The target is a DUF5753 domain-containing protein from Actinomycetes, and the sequence here may be a single domain of it. The site is a mostly helical surface formed by two stretches of the chain, one in the middle and one at the C-terminal end. The binder is an 88-residue minibinder that lays a beta sheet against it.

Target sequence: MEWARAARAGMRRLGDLHSITTYQRTTTFRIHEPAVLPGIVQTEAYQRRMLAWWYGFLNAPDDTEAVLAMRAQRTAVALHPSKRIAIVLGEQAVRTRRGTPEEHADQLSHLMSVARSPYVSVGIIPADAQRRAIASIGFWIFDEAAVALETPTAAIKVTRPNEIELYVELFNQLQAEAIYGHDARRLIAEVIARL

Starting binder: NSTANLTVTYNGVTVTLLKMFKRGGRTKIIVLVEQGDSYDLARITFESENVSADELEEELLKRLDTDDEDVLEAVDRFIERFRRRLER

Computed backbone of the complex, before any changes:
């Protein structure tokens, strides 16, 4: 969803939570993405496919190289040993192919490589899991300071402490529904093998 | 039938051929090596559509860069299975 904002405007907005400044000051990232891989684990090819669709859909100026450069900087800040990154994916985020089979295999291989980092946790909620938590939209929690969500037309920033606490509790419930470690690797490996 | 995964397990180490892509004069091979909670993923591109077992072994061992004897033995057994598959 953060792609819609970049493509639509062709520019950055001041105060957007997905910024170098926010990532620099954040120690703990909690990331839920039910249908798309989070930007910090995306390959360049994956990002190009997402941007190409959004620029076309919104009839917006193509600013691909500038967006890729900024995203690379944010990723380098986030994927650092000083951070703690917890990612909970829906199974669909792993299965949905944005590019060629080879490009998707590269993307999932990259995800597995990032997950090797001791400061990164990747959980996957299986499609057939018994689900109690209701969360149909992705969101990012930055420490206990803010929550970022997106719709196709808007960026939402949550800063009230009692609302952030609800998102943290929601994230905790989503984590409890996810599989990790060997079971998560087996799911990803199965997707790669079928490509 | 090369779509079936080739998997070898030795002494708690599992080596799996996840996928092999052949296209445009190139071969990309993705191999997963697992040991307990640890794993390594090797993505190897060869500038040929015909890759020998010896070529795969050389590049895989270079990418893994390990002296773990259980991993080395598991890889050796995996390569022998890969070689036999090529001979069909």
């Amino acid at each position: 969803m953060e792609w819609a904002r970049a493509a639509r405007a062709g520019m950055r907005r001041l105060g957007d939570l997905h910024s170098i400044t926010t990532y620099q000051r954040t120690t703990t990232f909690r990331i839920h993405e039910p249908a798309v891989l989070p930007g910090i684990v995306q390959t360049e090819a994956y990002q190009r496919r997402m941007l190409a669709w959004w620029y076309g859909f919104l009839n917006a100026p193509d600013d691909t190289e500038a967006v890729l450069a900024m995203r690379a900087q944010r990723t380098a800040v986030a994927l650092h040993p000083s951070k703690r990154i917890a990612i909970v994916l829906g199974e669909q985020a792993v299965r949905t192919r944005r590019g060629t089979p080879e490009e998707h295999a590269d993307q999932l291989s990259h995800l597995m490589s990032v997950a090797r980092s001791p400061y990164v946790s990747v959980g996957i909620i299986p499609a057939d899991a018994q689900r109690r938590a209701i969360a149909s939209i992705g969101f990012w929690i930055f420490d206990e300071a803010a929550v970022a969500l997106e719709t196709p037309t808007a960026a939402i920033k949550v800063t009230r402490p009692n609302e952030i606490e609800l998102y943290v509790e929601l994230f905790n419930q989503l984590q409890a529904e996810a599989i990790y470690g060997h079971d998560a690797r087996r799911l990803i490996a199965e997707v790669i093998a079928r490509l | 039938n090369s779509t079936a995964n080739l998997t070898v397990t030795y002494n708690g180490v599992t080596v799996t051929l996840l996928k092999m892509f052949k296209r445009g004069g190139r071969t990309k091979i993705i191999v997963l090596v697992e040991q307990g909670d640890s794993y390594d993923l090797a993505r190897i591109t060869f500038e040929s559509e015909n890759v020998s077992a010896d070529e795969l072994e050389e590049e895989l061992l270079k990418r893994l860069d390990t002296d773990d004897e259980d991993v080395l033995e598991a890889v050796d057994r995996f390569i022998e299975r890969f070689r036999r598959r090529l001979e069909r």

All structures and outcomes here come from computation, so any effect on binding is inferred and has not been measured.

Residues numbered above 100 belong to the target, and lower numbers to the binder. The binder's second strand reaches target Pro101, Glu102 and Ala105, as well as the stretch from Ala189 to Leu195. Its third and fourth strands meet target Glu102, Asp106, Ser109, Met112, Arg116 and Arg185. Each design is made from the baseline, the best binder so far, and compared with it.

## Design 1: Phe21Arg

Phe21Arg ranks far worse than the starting binder. On the second strand, Phe21 rests against target Pro101, Glu102 and Ala105, and with arginine there the binder has no reliable predicted pose. Although arginine could in principle pair with Glu102, this patch seems to need the broad, nonpolar face of a ring.

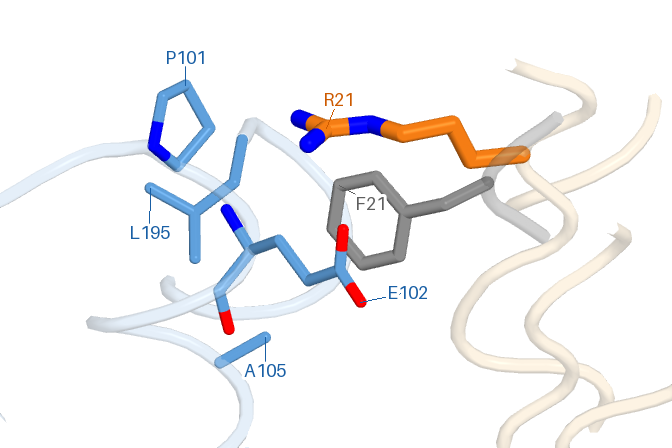
Phe21Arg, overlaid on the earlier pose, near target Pro101, Glu102 and Ala105, with the old side chain gray, the new one orange and target residues blue. Dashes in these pictures mark polar contacts in a single prediction; only those that persist from model to model count as bonds in the text.

## Design 2: Arg23Lys

With Arg23Lys, the ranking is about the same. Arg23, also on the second strand, forms a salt bridge with target Glu102, while the shorter lysine keeps the charge but makes no lasting contact. That bridge appears to contribute little. The baseline stays as it is.

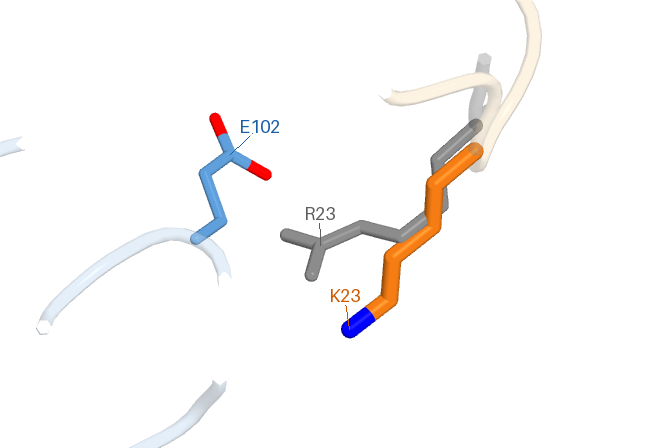
Arg23Lys beside target Glu102.

## Design 3: Asn50Asp + Asp76Ser

Asn50Asp + Asp76Ser ranks level with the baseline. Position 50 lies in a loop and position 76 in the binder's second helix, and neither touches the target consistently before or after. The mutations are not kept.

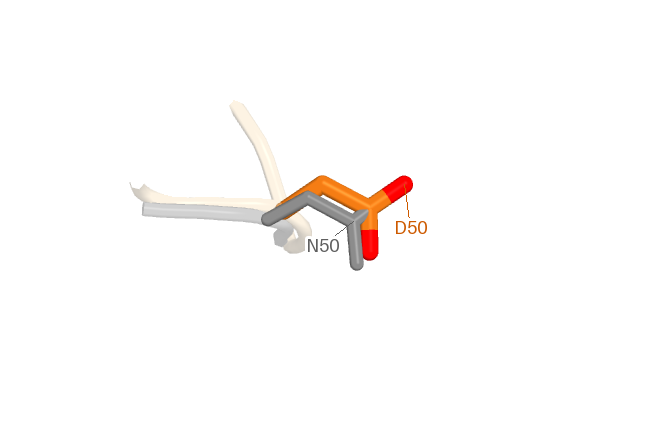
Asn50Asp, with no target residue near enough to draw.

## Design 4: Leu41Pro + Glu47Asp

Leu41Pro + Glu47Asp ranks better and becomes the baseline. Leu41, on the fourth strand, lies against target Ser109 and Met112. Proline keeps those contacts and adds Ser113, while loop position 47 stays clear of the target. Elsewhere, binder Lys28 and Arg43 now press against target Asp106, and Leu32 eases away from Met112.

Proline often disrupts strands, but its compact ring may let this one sit closer to the target helix. Because the mutations arrive together, neither can be given the credit alone.

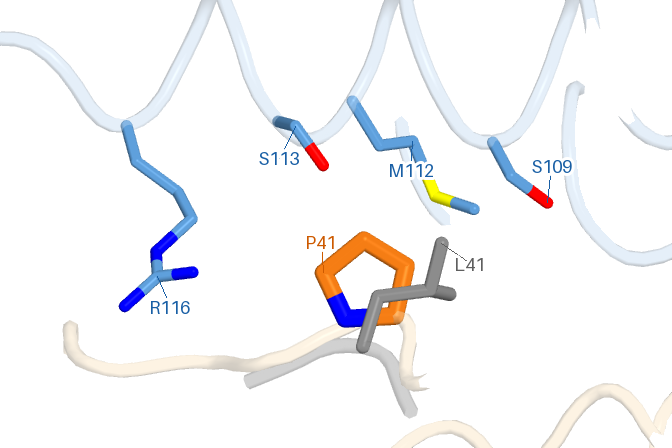
Leu41Pro among target Ser109, Met112, Ser113 and Arg116.

## Design 5: Phe21His + Pro41Asn

The pair Phe21His + Pro41Asn ranks far worse. His21 touches target Glu102 but loses phenylalanine's contacts with Pro101 and Ala105. Asn41 stays against Met112 and forms hydrogen bonds with Ser109 and Ser113, while binder Lys19 lets go of target Ala193.

New hydrogen bonds need not help, since polar groups must give up water to form them. The loss of nonpolar cover at position 21 would fit design 1, though either mutation could be responsible.

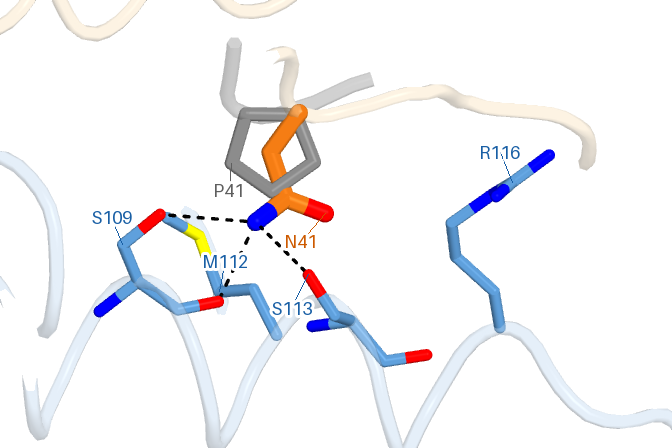
Pro41Asn facing target Ser109, Met112, Ser113 and Arg116.

## Design 6: Leu18Gln + Lys19His

Leu18Gln + Lys19His ranks worse. These second-strand neighbors face the target's C-terminal end. Leu18 covers Ala189 and Ile192, whereas glutamine retains only Ile192. His19 lies against Ile192, Ala193 and Leu195, but lacks the hydrogen bond that Lys19 makes to the Ala193 backbone. A polar amide on a nonpolar patch and the missing bond are both plausible costs, and this design cannot separate them.

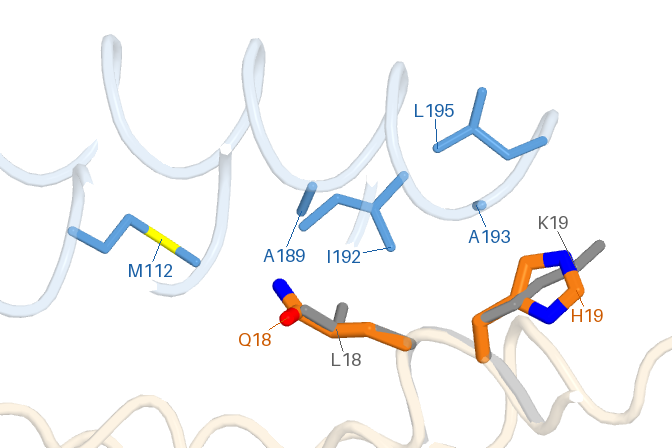
Leu18Gln and Lys19His near target Ala189, Ile192, Ala193 and Leu195.

## Design 7: Leu32Glu

After Leu32Glu, the binder ranks far worse. Leu32, on the third strand, only grazes target Arg186 in the baseline, yet glutamate leaves the complex without a dependable pose. So light a contact does not explain so large a drop. One possibility is that the charge is poorly tolerated in the sheltered space near target Met112, despite the arginines nearby.

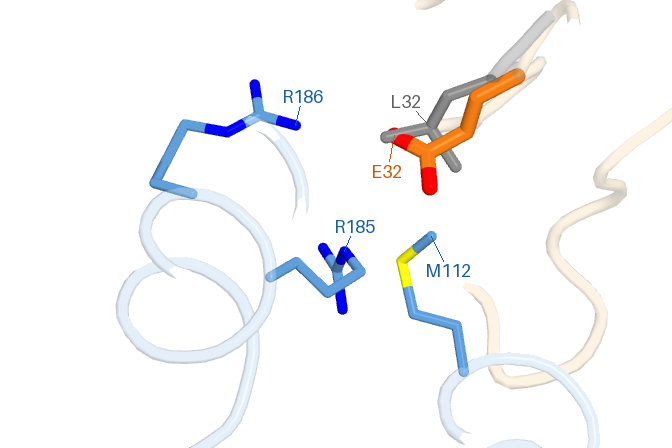
Leu32Glu, overlaid on the earlier pose, near target Met112, Arg185 and Arg186.

## Design 8: Glu34Leu + Asp37Gly

Glu34Leu + Asp37Gly also ranks far worse. Glu34, further along the third strand, forms salt bridges with target Arg185 and Arg186, while Asp37 sits in a loop with no regular target contact. The variant's placement is too uncertain to describe new contacts. Leucine cannot pair with arginine, which is a likely cost, but glycine may also loosen the loop.

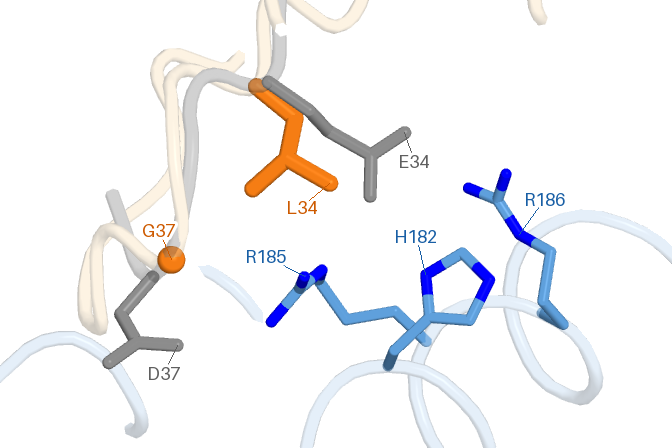
Glu34Leu and Asp37Gly, overlaid on the earlier pose, with target His182, Arg185 and Arg186.

## Design 9: Glu34Leu + Arg43Asn

Combining Glu34Leu + Arg43Asn gives a design that ranks worse. Leu34 merely brushes target His182 and Arg185, and the salt bridges are gone. On the fourth strand, Arg43 lies against target Asp106 and Ser109, with a salt bridge to Asp106 and a hydrogen bond to its backbone. Asparagine makes only a hydrogen bond to Asp106. Both mutations remove charge pairing, so the cost cannot be assigned to one.

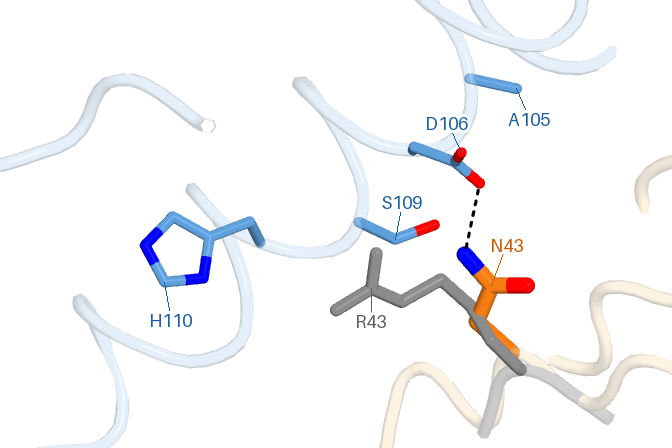
Arg43Asn near target Ala105, Asp106, Ser109 and His110.

## Design 10: Glu34Met

On its own, Glu34Met ranks far worse. Methionine settles against target His182 but cannot replace the salt bridges to Arg185 and Arg186. This mutation isolates position 34, and together with both leucine variants it suggests that this basic patch needs an acidic partner.

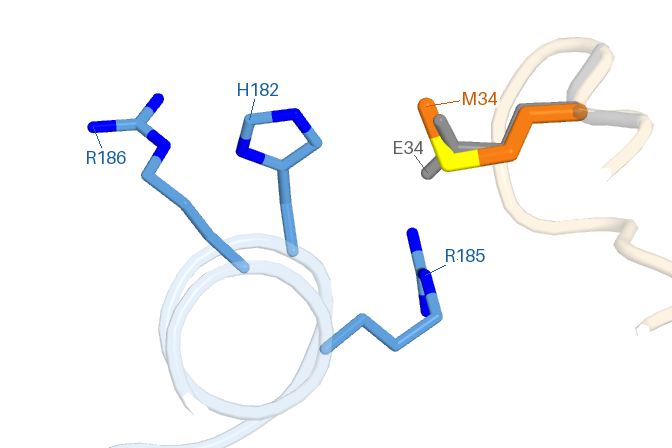
Glu34Met facing target His182, Arg185 and Arg186.

## Design 11: Phe21Tyr

Phe21Tyr ranks worse than the baseline. Tyrosine preserves the ring's contacts with target Pro101, Glu102 and Ala105 and adds a hydrogen bond to the Pro101 backbone. Contacts shift elsewhere: binder Ile30, Asp40 and Pro41 gain some, while Lys19 packs less against target Ala193 and Lys28 less against Asp106. Accommodating the hydroxyl may nudge the sheet out of its best fit. Every replacement tried here is more polar than phenylalanine, and none matches it.

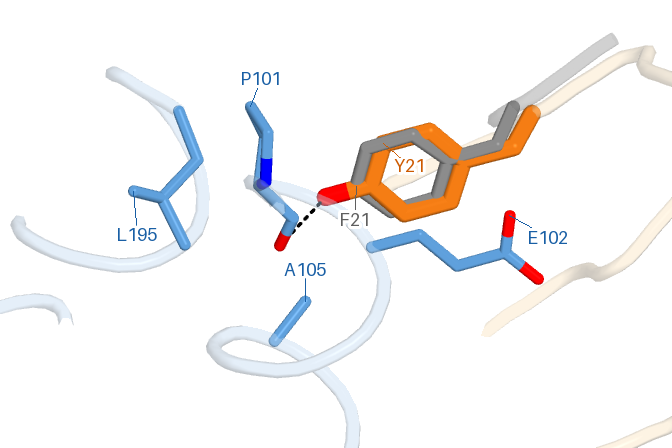
Phe21Tyr against target Pro101, Glu102 and Ala105.

## Design 12: Arg23Lys + Asp40Val

Arg23Lys + Asp40Val leaves the ranking essentially unchanged and is not kept. Arg23 hardly reaches target Glu102 in this baseline, and lysine has no stable contact. On the fourth strand, Asp40 forms a salt bridge with target Arg116, which valine only skims. Binder Arg43 also loses its bridge to Asp106, and binder Arg63 no longer sits near the like-charged Arg116. The lost bridges may be dispensable, or relief from that repulsion may offset them.

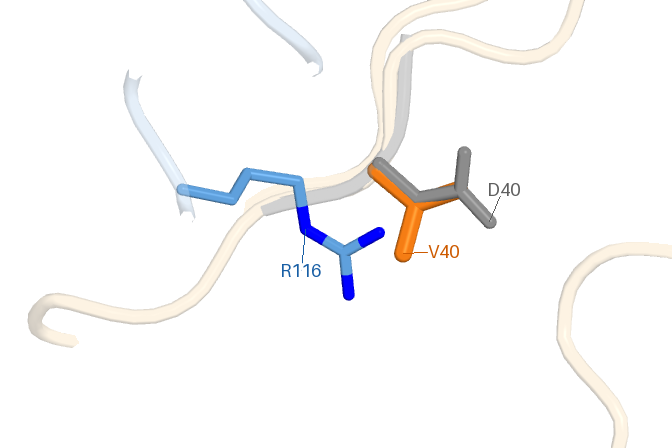
Asp40Val beside target Arg116.

## Design 13: Ser2Asp

Ser2Asp ranks about even with the baseline. Position 2 lies in the binder's N-terminal loop, where neither side chain holds a contact with the target in this comparison. The added charge has no evident partner, and serine stays.

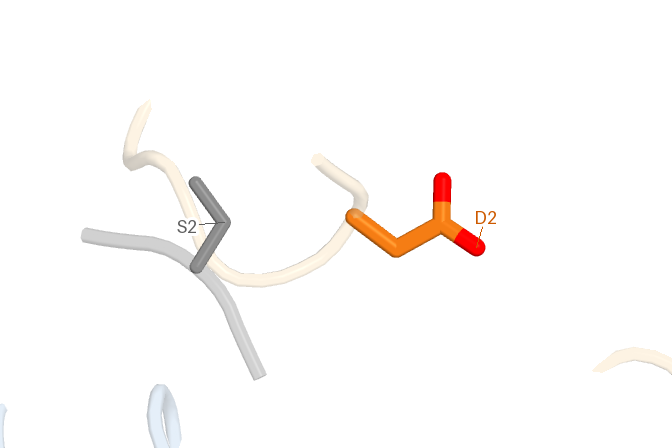
Ser2Asp, with the old binder overlaid on the new pose and no target residue near enough to draw.

## Design 14: Arg43Val

Arg43Val ranks better and is carried into the baseline. Arginine's salt bridge, hydrogen bond and packing around target Asp106 and Ser109 give way to valine's light touch on the same residues. The contacts alone do not explain the gain. Beta-branched valine favors strands and may steady the sheet, and binder Lys28 already supplies a positive partner for Asp106. With Arg43 evidently replaceable, Glu34Leu becomes the likelier cost in design 9.

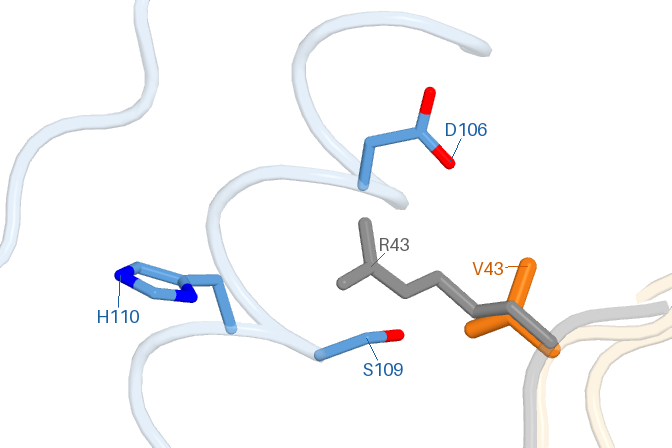
Arg43Val near target Asp106, Ser109 and His110.

## Design 15: Tyr39Val

With Tyr39Val, the design ranks far worse. Tyr39, on the fourth strand, packs against target Met112, Arg116 and Arg185, so it links both stretches of the site. It also hydrogen-bonds to the backbone at Met112 and Arg116, and its own backbone bonds to Arg116. Valine retains only the contact with Arg185. However well it suits a strand, it seems unable to replace tyrosine's reach, ring and hydroxyl.

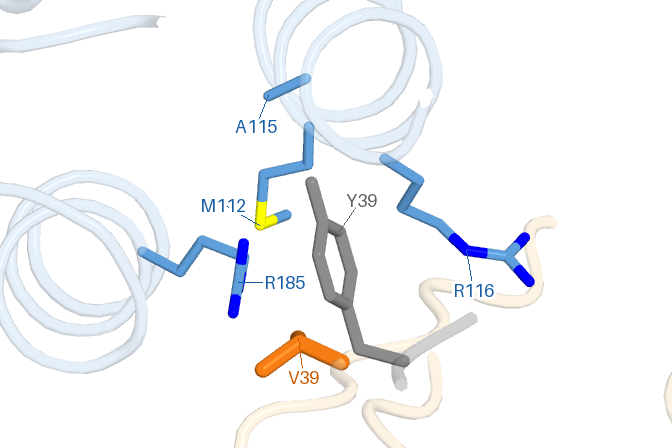
Tyr39Val among target Met112, Ala115, Arg116 and Arg185.

## Design 16: Leu32Pro + Glu34Met

Leu32Pro + Glu34Met ranks far worse. In the current baseline, Leu32 lightly touches target Met112 and Glu34 pairs with Arg185. The variant has no trustworthy predicted pose. Glu34Met was already very costly alone, so proline's share is unknown, although removing a backbone hydrogen-bond donor could disturb the third strand.

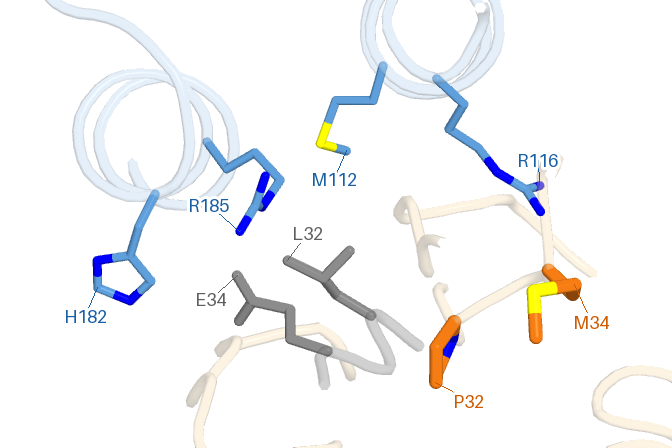
Leu32Pro and Glu34Met, overlaid on the earlier pose, near target Met112, Arg116, His182 and Arg185.

## Design 17: Asp40Leu

Asp40Leu ranks better and joins the baseline. The salt bridge to target Arg116 is replaced by a glancing contact, and binder Arg63 is no longer close to that like charge. Less repulsion may help, as may replacing aspartate, a poor strand former. Yet valine offered both in design 12 without a gain, albeit alongside Arg23Lys and on an earlier baseline. The contacts leave leucine's advantage unexplained.

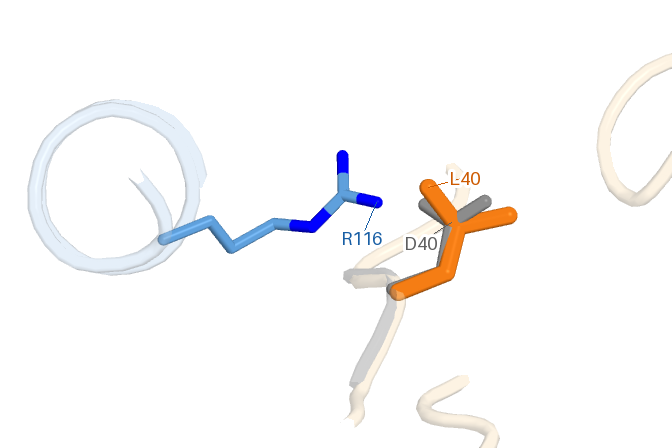
Asp40Leu beside target Arg116.

## Design 18: Lys28His

Lys28His ranks worse, so lysine stays. From the third strand, Lys28 lies against target Glu102 and Asp106 and forms salt bridges with both. Histidine, shorter and mostly uncharged at neutral pH, makes only faint contact with Asp106. This acidic patch probably needs a long, positively charged side chain.

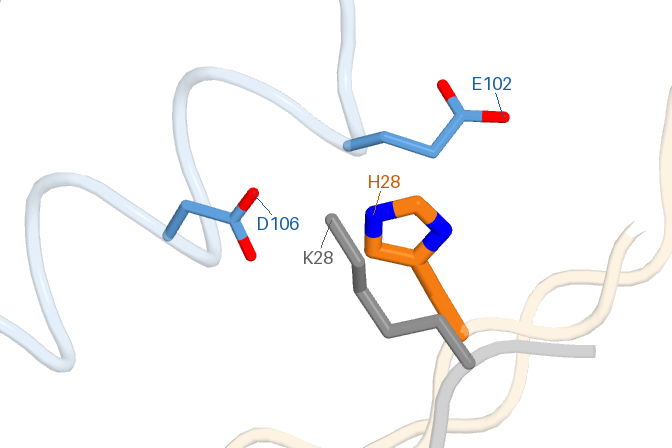
Lys28His facing target Glu102 and Asp106.

## What the target wants from a binder

The best binder is design 17, which carries Asp40Leu + Leu41Pro + Arg43Val + Glu47Asp. It ranks far better than the starting binder, and its interface is predicted with confidence.

Final binder: NSTANLTVTYNGVTVTLLKMFKRGGRTKIIVLVEQGDSYLPAVITFDSENVSADELEEELLKRLDTDDEDVLEAVDRFIERFRRRLER

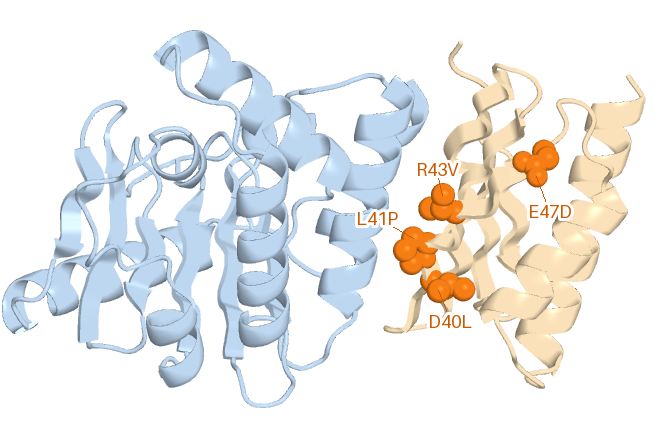
The final complex, with the target pale blue, the binder pale orange and side chains that differ from the start shown as orange spheres.

The predictions favor two aromatic anchors on the binder. Position 21 prefers phenylalanine's nonpolar ring against target Pro101, Glu102 and Ala105. Position 39 prefers tyrosine, which spans Met112, Arg116 and Arg185 and hydrogen-bonds to the target backbone. They also favor a charged partner on each side of the site: Lys28 for the acidic Glu102 and Asp106, and Glu34 for the basic Arg185.

Supporting these, binder Leu18 covers target Ala189 and Ile192, Lys19 holds Ala193 and Leu195, and Pro41 fits against Met112 and Ser113, though these positions were only changed in pairs. In the final model, binder Ile30 also touches Ala105 and Ser2 bonds to the Ala193 backbone.

Not every salt bridge is worth preserving. The predictions prefer leucine at binder position 40 and valine at 43 to the original charged residues, and are indifferent between arginine and lysine at 23. They disfavor a more polar side chain at 21, a small one at 39, an acid in place of Leu32, and loss of the charge at 28 or 34.